The target is a CobW C-terminal domain-containing protein from Candidatus Uhrbacteria, possibly just one domain of it, with the sequence: MFTNQDLTFFGRRLRILLFGLTVTKYHENFLENQVTFTVIGQVFLEDKLLNKICRLCEAASVSLTPFGNSAIVIVRGVNFPFWQ

The starting binder is a nanobody (VHH) of 125 residues: QVQLVESGGGVVQPGRSLRLSCAASGSLSRFNTIGWYRQAPGKQRELVASIDVSSGTTNYADSVKGRFTISRDNSKNTMYLQMNSLKPEDTAVYYCYAERLREKNPGSTISIEYWGQGTQVTVSS

The predicted pose of the binder on its target:
Amino acid sequence: MFTNQDLTFFGRRLRILLFGLTVTKYHENFLENQVTFTVIGQVFLEDKLLNKICRLCEAASVSLTPFGNSAIVIVRGVNFPFWQ
Amino acid sequence: QVQLVESGGGVVQPGRSLRLSCAASGSLSRFNTIGWYRQAPGKQRELVASIDVSSGTTNYADSVKGRFTISRDNSKNTMYLQMNSLKPEDTAVYYCYAERLREKNPGSTISIEYWGQGTQVTVSS
């Protein structure tokens, strides 16, 4: 579930890709070229999904860190599109 | 799916030894790099030791060189960190780490990084 940030550069597309997962703390950091979020109730995600997340964000890397019964996902080297 | 689980952490006196283990849910041979990081309170996570899987080359942080030894047992899909002559400054949460490189486009790669949940090592008198 995404917040009011579904209107961000990648939020709507990631919402579709992450269908069925409970997503919290979604954030796009333009200064650090990062996207971060937490998937509740899963301590790992499939390689195929992580690869798709990274490709969708046009990023250099994706990391998965378990945290309790959840996973923290950090996408780095994100190429944010600019309108105009 | 990849899962990394650390064990072997604890509280020890300075000068003592600990051995950390990291069990992987699949073959270690499919990664490009495996290793250990640590994070002390108030500090950034830092590399402790790594193995380049294809060459077997090991790397160590200067602060642990000569005291720590990284190793692996591919038949058990497990890597280890032998920590000798422990000092209070070695106190940290230790994380096992694996990296897999995937082709993004011709001539470029994506890094997929997997982390364990961490095991606490405390060295105190």

The site examined here spans residues 43 to 68 of the target, in part, together with Arg76. A helical portion presents Asp47, Leu50, Asn51, Cys54 and Arg55. Strands contribute the stretch from Ala60 to Phe67, along with Arg76, and loops supply Val43 to Glu46, Glu58, Ala59 and Gly68. The surface therefore mixes charged, polar and hydrophobic groups.

Every structure and every change in binding described here is predicted, not measured. Residues are numbered sequentially along each chain, without an antibody numbering scheme. Each mutant is built on the running best and compared with it. At first this is the starting nanobody, which the calculation cannot place reliably on the target.

## Mutant 1: Ser111Ile + Glu113Trp

Ser111Ile + Glu113Trp, both in the binder's third complementarity-determining region (CDR3), is predicted to be deleterious. A small polar residue and an acidic one give way to bulkier hydrophobic side chains. Neither parent nor mutant has a dependable binding geometry, so contacts cannot explain the decline, and it cannot be assigned to either mutation alone.

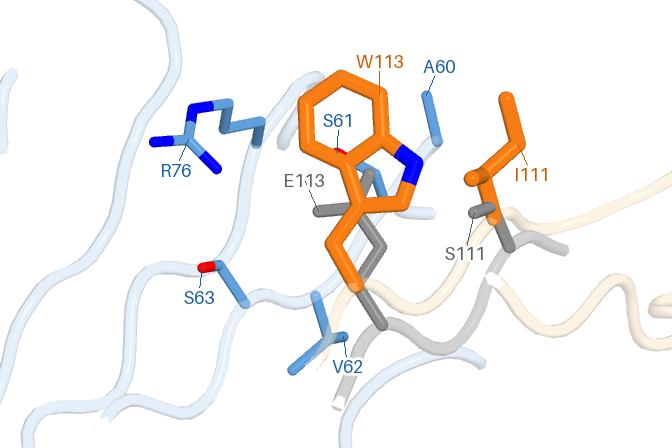
Ser111Ile + Glu113Trp with target residues Ala60 to Ser63 and Arg76; in the close-ups, old side chains are gray, new ones orange and target residues blue. The close-ups each come from a single predicted structure, whose polar contacts are dashed; a bond that most other predictions lack is treated as absent in the text.

## Mutant 2: Ile112Val

The CDR3 mutation Ile112Val underperforms in silico. Valine keeps the branched, hydrophobic character of isoleucine but is one carbon smaller. The nanobody's placement remains uncertain, so any loss of packing is conjecture.

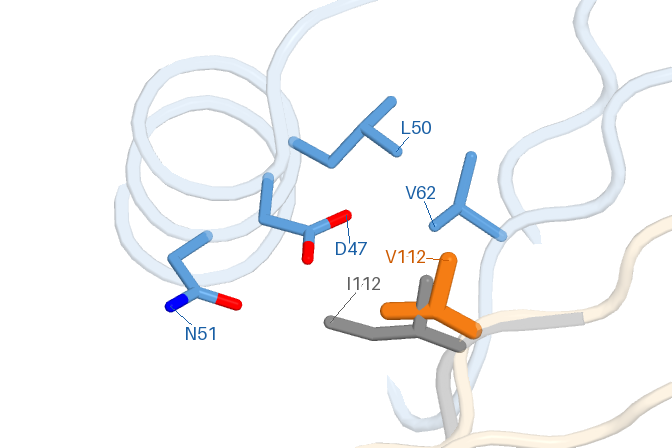
Ile112Val with the target's Asp47, Leu50, Asn51 and Val62.

## Mutant 3: Glu113Val

The calculation disfavors Glu113Val, also in CDR3. This exchanges a flexible carboxylate side chain for a short hydrophobic one. There are no reliable contacts to compare, but the result shows that changing position 113 is costly even when Ser111 is left alone.

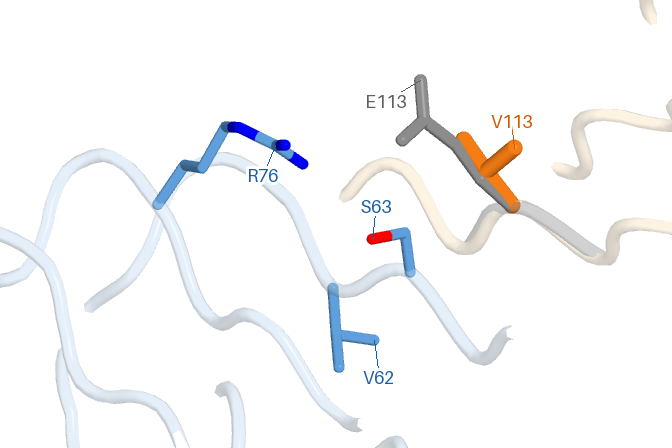
Glu113Val shown beside Val62, Ser63 and Arg76 of the target.

## Mutant 4: Ile110Asp + Ile112Arg

Ile110Asp + Ile112Arg is predicted to be deleterious. Two hydrophobic CDR3 residues become charged, and charges are expensive to bury without a complementary partner. That is one possible reason, although the complex is too poorly defined to confirm it or to separate the two mutations.

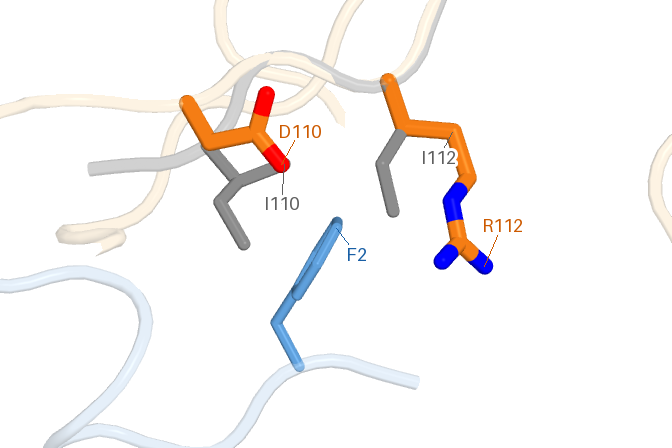
Ile110Asp + Ile112Arg with the target's Phe2, the old binder being superimposed on the new pose.

## Mutant 5: Glu103Ser + Ile112Val

Combining Glu103Ser + Ile112Val in CDR3 gives a mutant that underperforms in silico. No settled interface emerges to interpret. Since Ile112Val is already unfavorable alone, all that can be said of removing the charge at position 103 is that it does not lift that mutant above the running best.

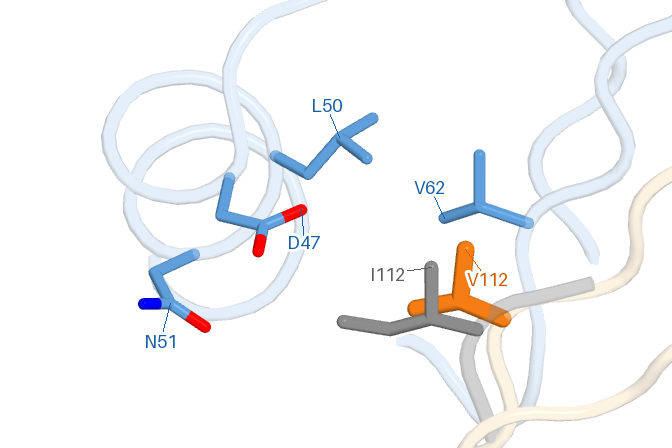
The Ile112Val mutation of this pair, with target residues Asp47, Leu50, Asn51 and Val62.

## Mutant 6: Ile112Thr

Ile112Thr is disfavored by the calculation. Threonine preserves the branching at this CDR3 position while shrinking the side chain and adding a hydroxyl. The binding mode is again unresolved, and polarity cannot be the whole explanation, because nonpolar valine also does worse than isoleucine.

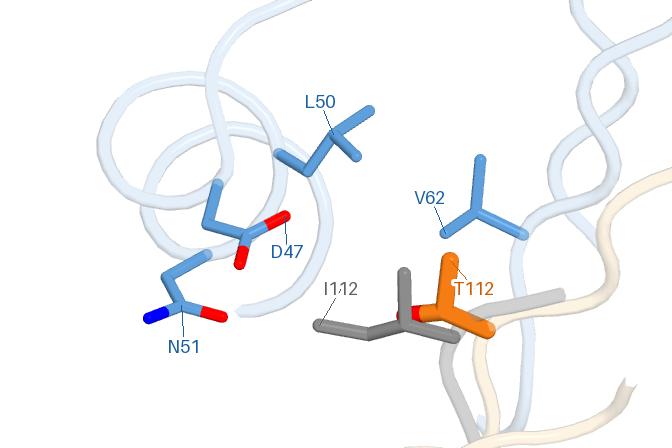
Ile112Thr and the target's Asp47, Leu50, Asn51 and Val62.

## Mutant 7: Glu113Tyr

In CDR3, Glu113Tyr underperforms the running best in silico. Tyrosine can still form hydrogen bonds, but it is aromatic and uncharged. Contacts remain too uncertain to help; the shared feature of tryptophan, valine and tyrosine here is loss of the carboxylate, which suggests that the acidic group is useful.

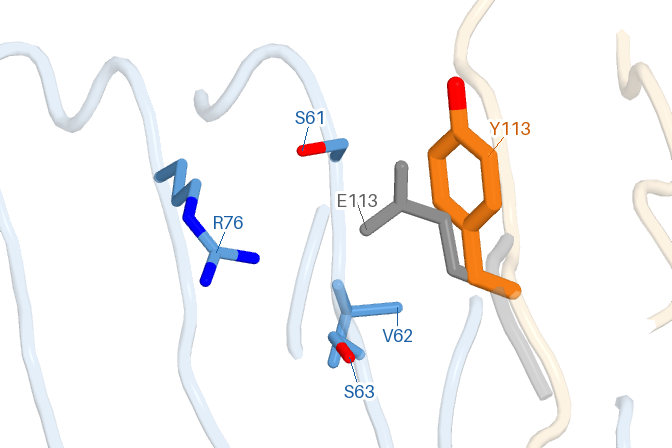
Glu113Tyr with Ser61, Val62, Ser63 and Arg76 of the target.

## Mutant 8: Ile112Ala

Truncating the CDR3 side chain with Ile112Ala is predicted to be deleterious. The model offers no trustworthy docking arrangement. Taken with the valine, threonine and arginine mutants, however, the result suggests that this position needs the hydrophobic bulk and shape of isoleucine.

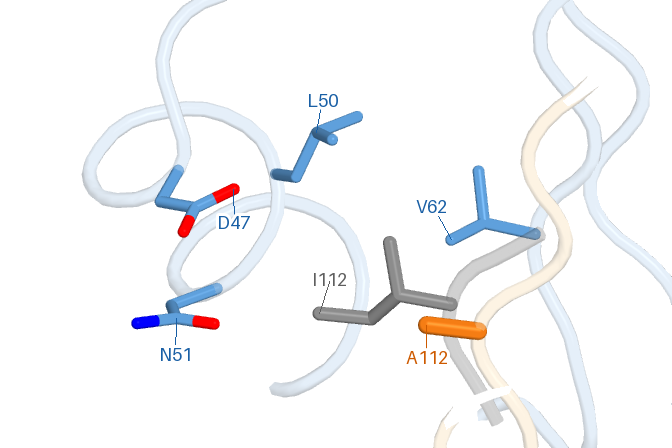
Ile112Ala alongside target residues Asp47, Leu50, Asn51 and Val62.

## Mutant 9: Ser111Asn

The calculation disfavors Ser111Asn in CDR3. Asparagine stays polar but takes more room than serine. Both replacements tried here are larger, so space may be limited, although isoleucine was not tested alone and no firm contacts support the idea.

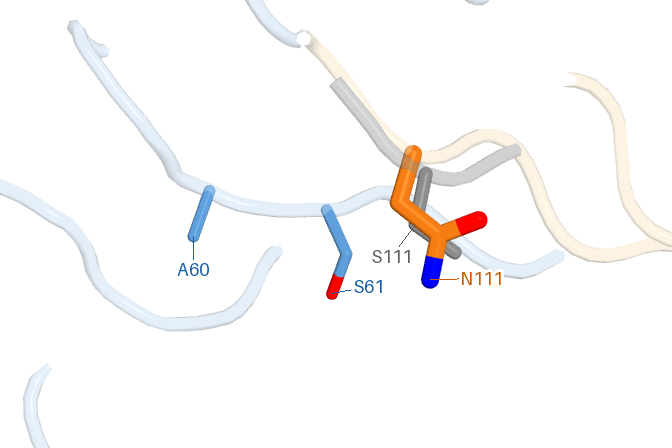
Ser111Asn with the target's Ala60 and Ser61.

## Mutant 10: Lys104Asp

Lys104Asp, earlier in CDR3, underperforms in silico. It reverses the charge and considerably shortens the side chain. With the nanobody still not convincingly docked, the two effects cannot be distinguished. The starting sequence remains the running best.

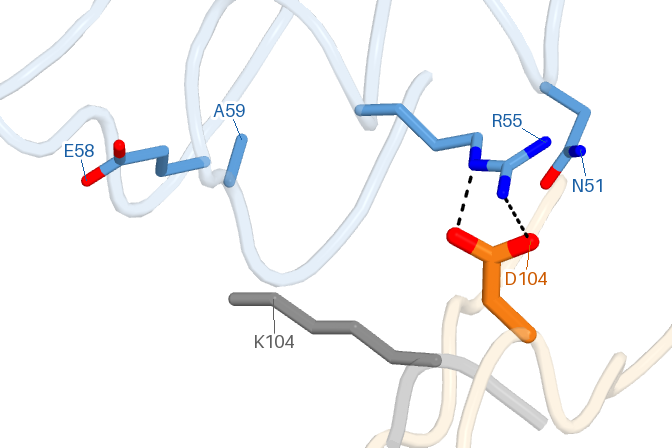
Lys104Asp with Asn51, Arg55, Glu58 and Ala59 of the target.

## Mutant 11: Arg102Tyr

The CDR3 mutation Arg102Tyr is predicted to be beneficial, and it is carried forward. The nanobody now adopts a defined position, in which Tyr102 only grazes the target's Asp47 and Asn51. Such light contact does not readily explain the gain. Replacing a flexible, charged side chain with a neutral ring may help CDR3 settle against the helix.

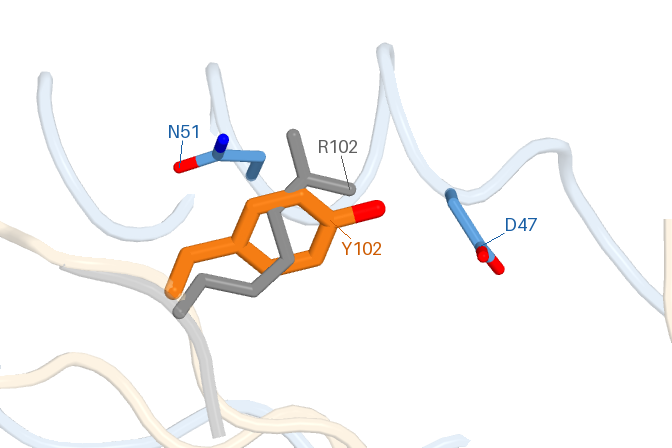
Arg102Tyr with the target's Asp47 and Asn51.

## Mutant 12: Arg30Ser + Glu103Pro

Arg30Ser + Glu103Pro, in CDR1 and CDR3 respectively, outperforms its parent in silico and becomes the running best. The binder's Arg30 had formed a salt bridge with the target's Asp47, whereas Ser30 makes no persistent contact. Position 103 keeps its backbone hydrogen bond to the target's Arg55, presumably through the carbonyl, since proline has no amide hydrogen. Meanwhile, the binder's Tyr102 now packs against Asp47.

Proline may stiffen the loop in a suitable shape, and removing Arg30 may relieve crowding around Asp47. Neither mutation is tested alone, so the credit belongs to the pair, which succeeds despite giving up a salt bridge.

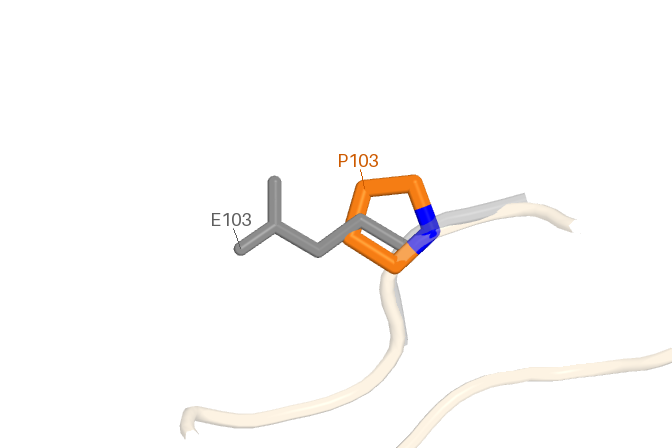
The Glu103Pro mutation of this pair, with no target residue close enough to be drawn.

## Mutant 13: Arg100Trp

Arg100Trp in CDR3 is predicted to be strongly deleterious. In the running best, Arg100 lies against the target's Asp47 and forms a salt bridge with it. With tryptophan, the calculation no longer finds a reliable placement at all. A rigid, neutral indole cannot replace that charge pairing and may also be hard to accommodate, which suggests that Arg100 anchors the interface. It is retained.

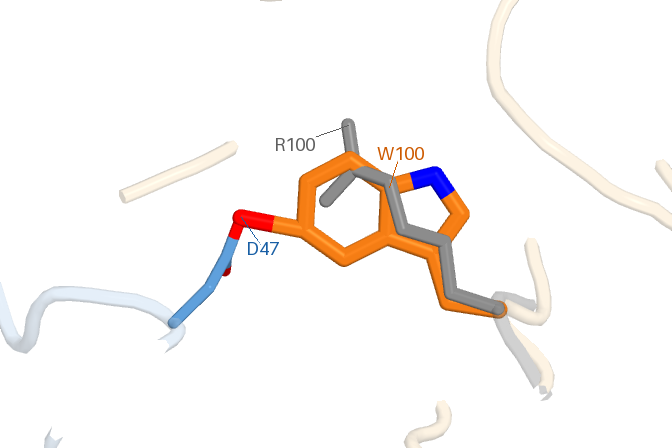
Arg100Trp with Asp47 of the target.

## Mutant 14: Ile110Met

The calculation disfavors Ile110Met in CDR3. Isoleucine rests against the target's Cys54 and Arg55; the longer methionine keeps these contacts and also reaches Asn51. The binder's Gln117 gains a hydrogen bond to the backbone of target Gly68. Elsewhere, however, the binder's Tyr102, Ser111 and Tyr114 lose their packing against the target's Asp47, Ser61 and Leu64, respectively.

The extra reach seems to shift the loop at the expense of its wider fit. Together with the earlier mutant carrying aspartate here, this suggests a preference for a compact hydrophobic residue. Ile110 stays.

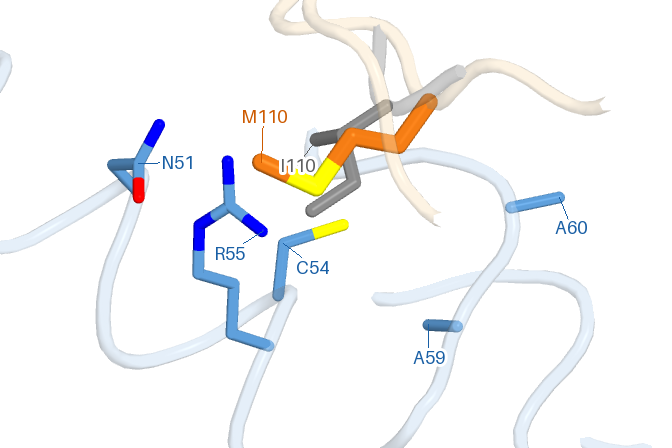
Ile110Met with target residues Asn51, Cys54, Arg55, Ala59 and Ala60.

## Mutant 15: Tyr114Arg

Tyr114Arg, at the end of CDR3, is favored by the calculation and is carried forward. Tyrosine had hydrogen-bonded to the target's Asp47 and packed against Asp47, Leu50 and Leu64. Arginine instead forms a salt bridge with Asp47 and a hydrogen bond to the backbone of target Leu45. The binder's Ile112 also loses its contact with target Val62.

The guanidinium group suits a spot that offers both a carboxylate and a backbone carbonyl. These polar interactions apparently outweigh the packing surrendered.

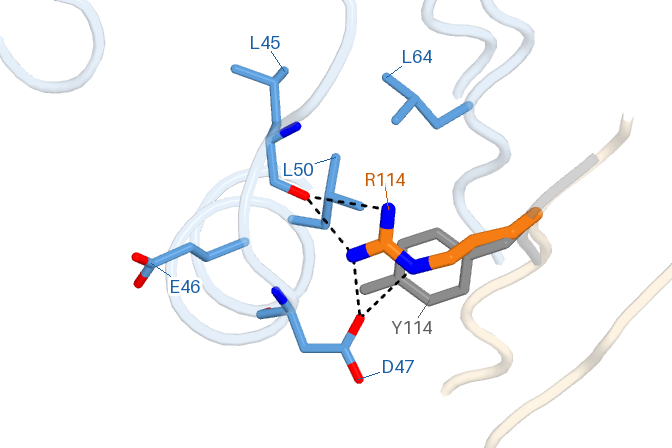
Tyr114Arg with the target's Leu45, Glu46, Asp47, Leu50 and Leu64.

## Mutant 16: Lys104Arg

Lys104Arg in CDR3 is predicted to be essentially neutral. Both residues hydrogen-bond to the backbone of the target's Ala59. Either long, positively charged donor appears adequate, whereas the aspartate tried earlier lacks both the reach and the donor group. The running best keeps Lys104.

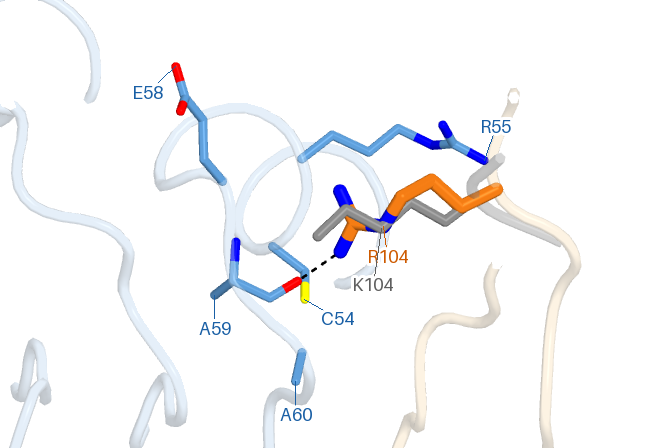
Lys104Arg with Cys54, Arg55, Glu58, Ala59 and Ala60 of the target.

## The resulting design

The overall best is mutant 15, carrying Arg30Ser + Arg102Tyr + Glu103Pro + Tyr114Arg. It far outperforms the starting nanobody in silico, and its interface is predicted with confidence. Its sequence is: QVQLVESGGGVVQPGRSLRLSCAASGSLSSFNTIGWYRQAPGKQRELVASIDVSSGTTNYADSVKGRFTISRDNSKNTMYLQMNSLKPEDTAVYYCYAERLYPKNPGSTISIERWGQGTQVTVSS

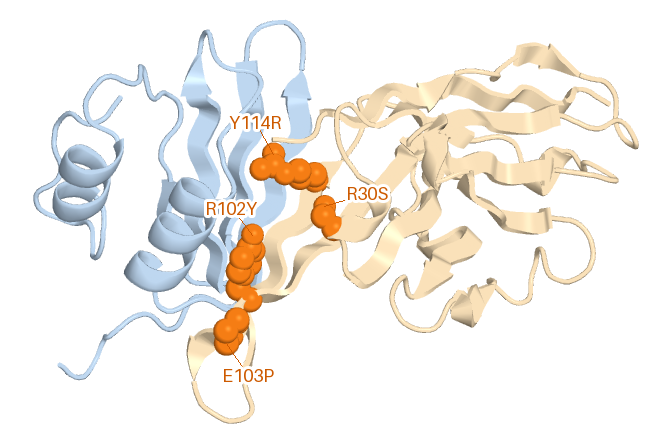
The whole final complex, with the target in pale blue, the binder in pale orange and side chains that differ from the start as orange spheres.

## What the predictions favor

The modelled interface is carried mainly by CDR3, and its polar center is the target's Asp47. The predictions favor arginines at binder positions 100 and 114, both forming salt bridges with it, and a tyrosine at 102 that packs against it and, in this design, hydrogen-bonds to it. Placement seems to matter more than total charge, since arginines at 30 and 102 are removed along the way.

Along the target's helix, isoleucine is preferred at binder position 110, against Cys54 and Arg55, and at 112, against Asp47, Leu50 and Asn51. The binder's Pro103, introduced together with Ser30, maintains a backbone hydrogen bond to Arg55, while lysine or arginine at 104 reaches the backbone of target Ala59.

The target's strand is engaged backbone to backbone: binder Ser111 pairs with Ala60 and Val62, Glu113 with Val62 and Leu64, and framework Trp115 with Leu64. Small Ser111 also fits against target Ser61, and Glu113 lies on target Ser63 and forms a salt bridge with Arg76, a plausible reason why its uncharged replacements fare poorly. Framework contacts, untested by mutation, complete the site: Gln1 and Gln3 on target Phe44, Trp115 on Thr65, and Gln117 on Pro66.

The predictions argue most strongly against replacing Arg100 with a bulky aromatic residue. They also discourage methionine at 110 and, on evidence from less certain structures, shrinking Ile112, charging both isoleucines, enlarging Ser111, removing the acid at 113 or placing aspartate at 104.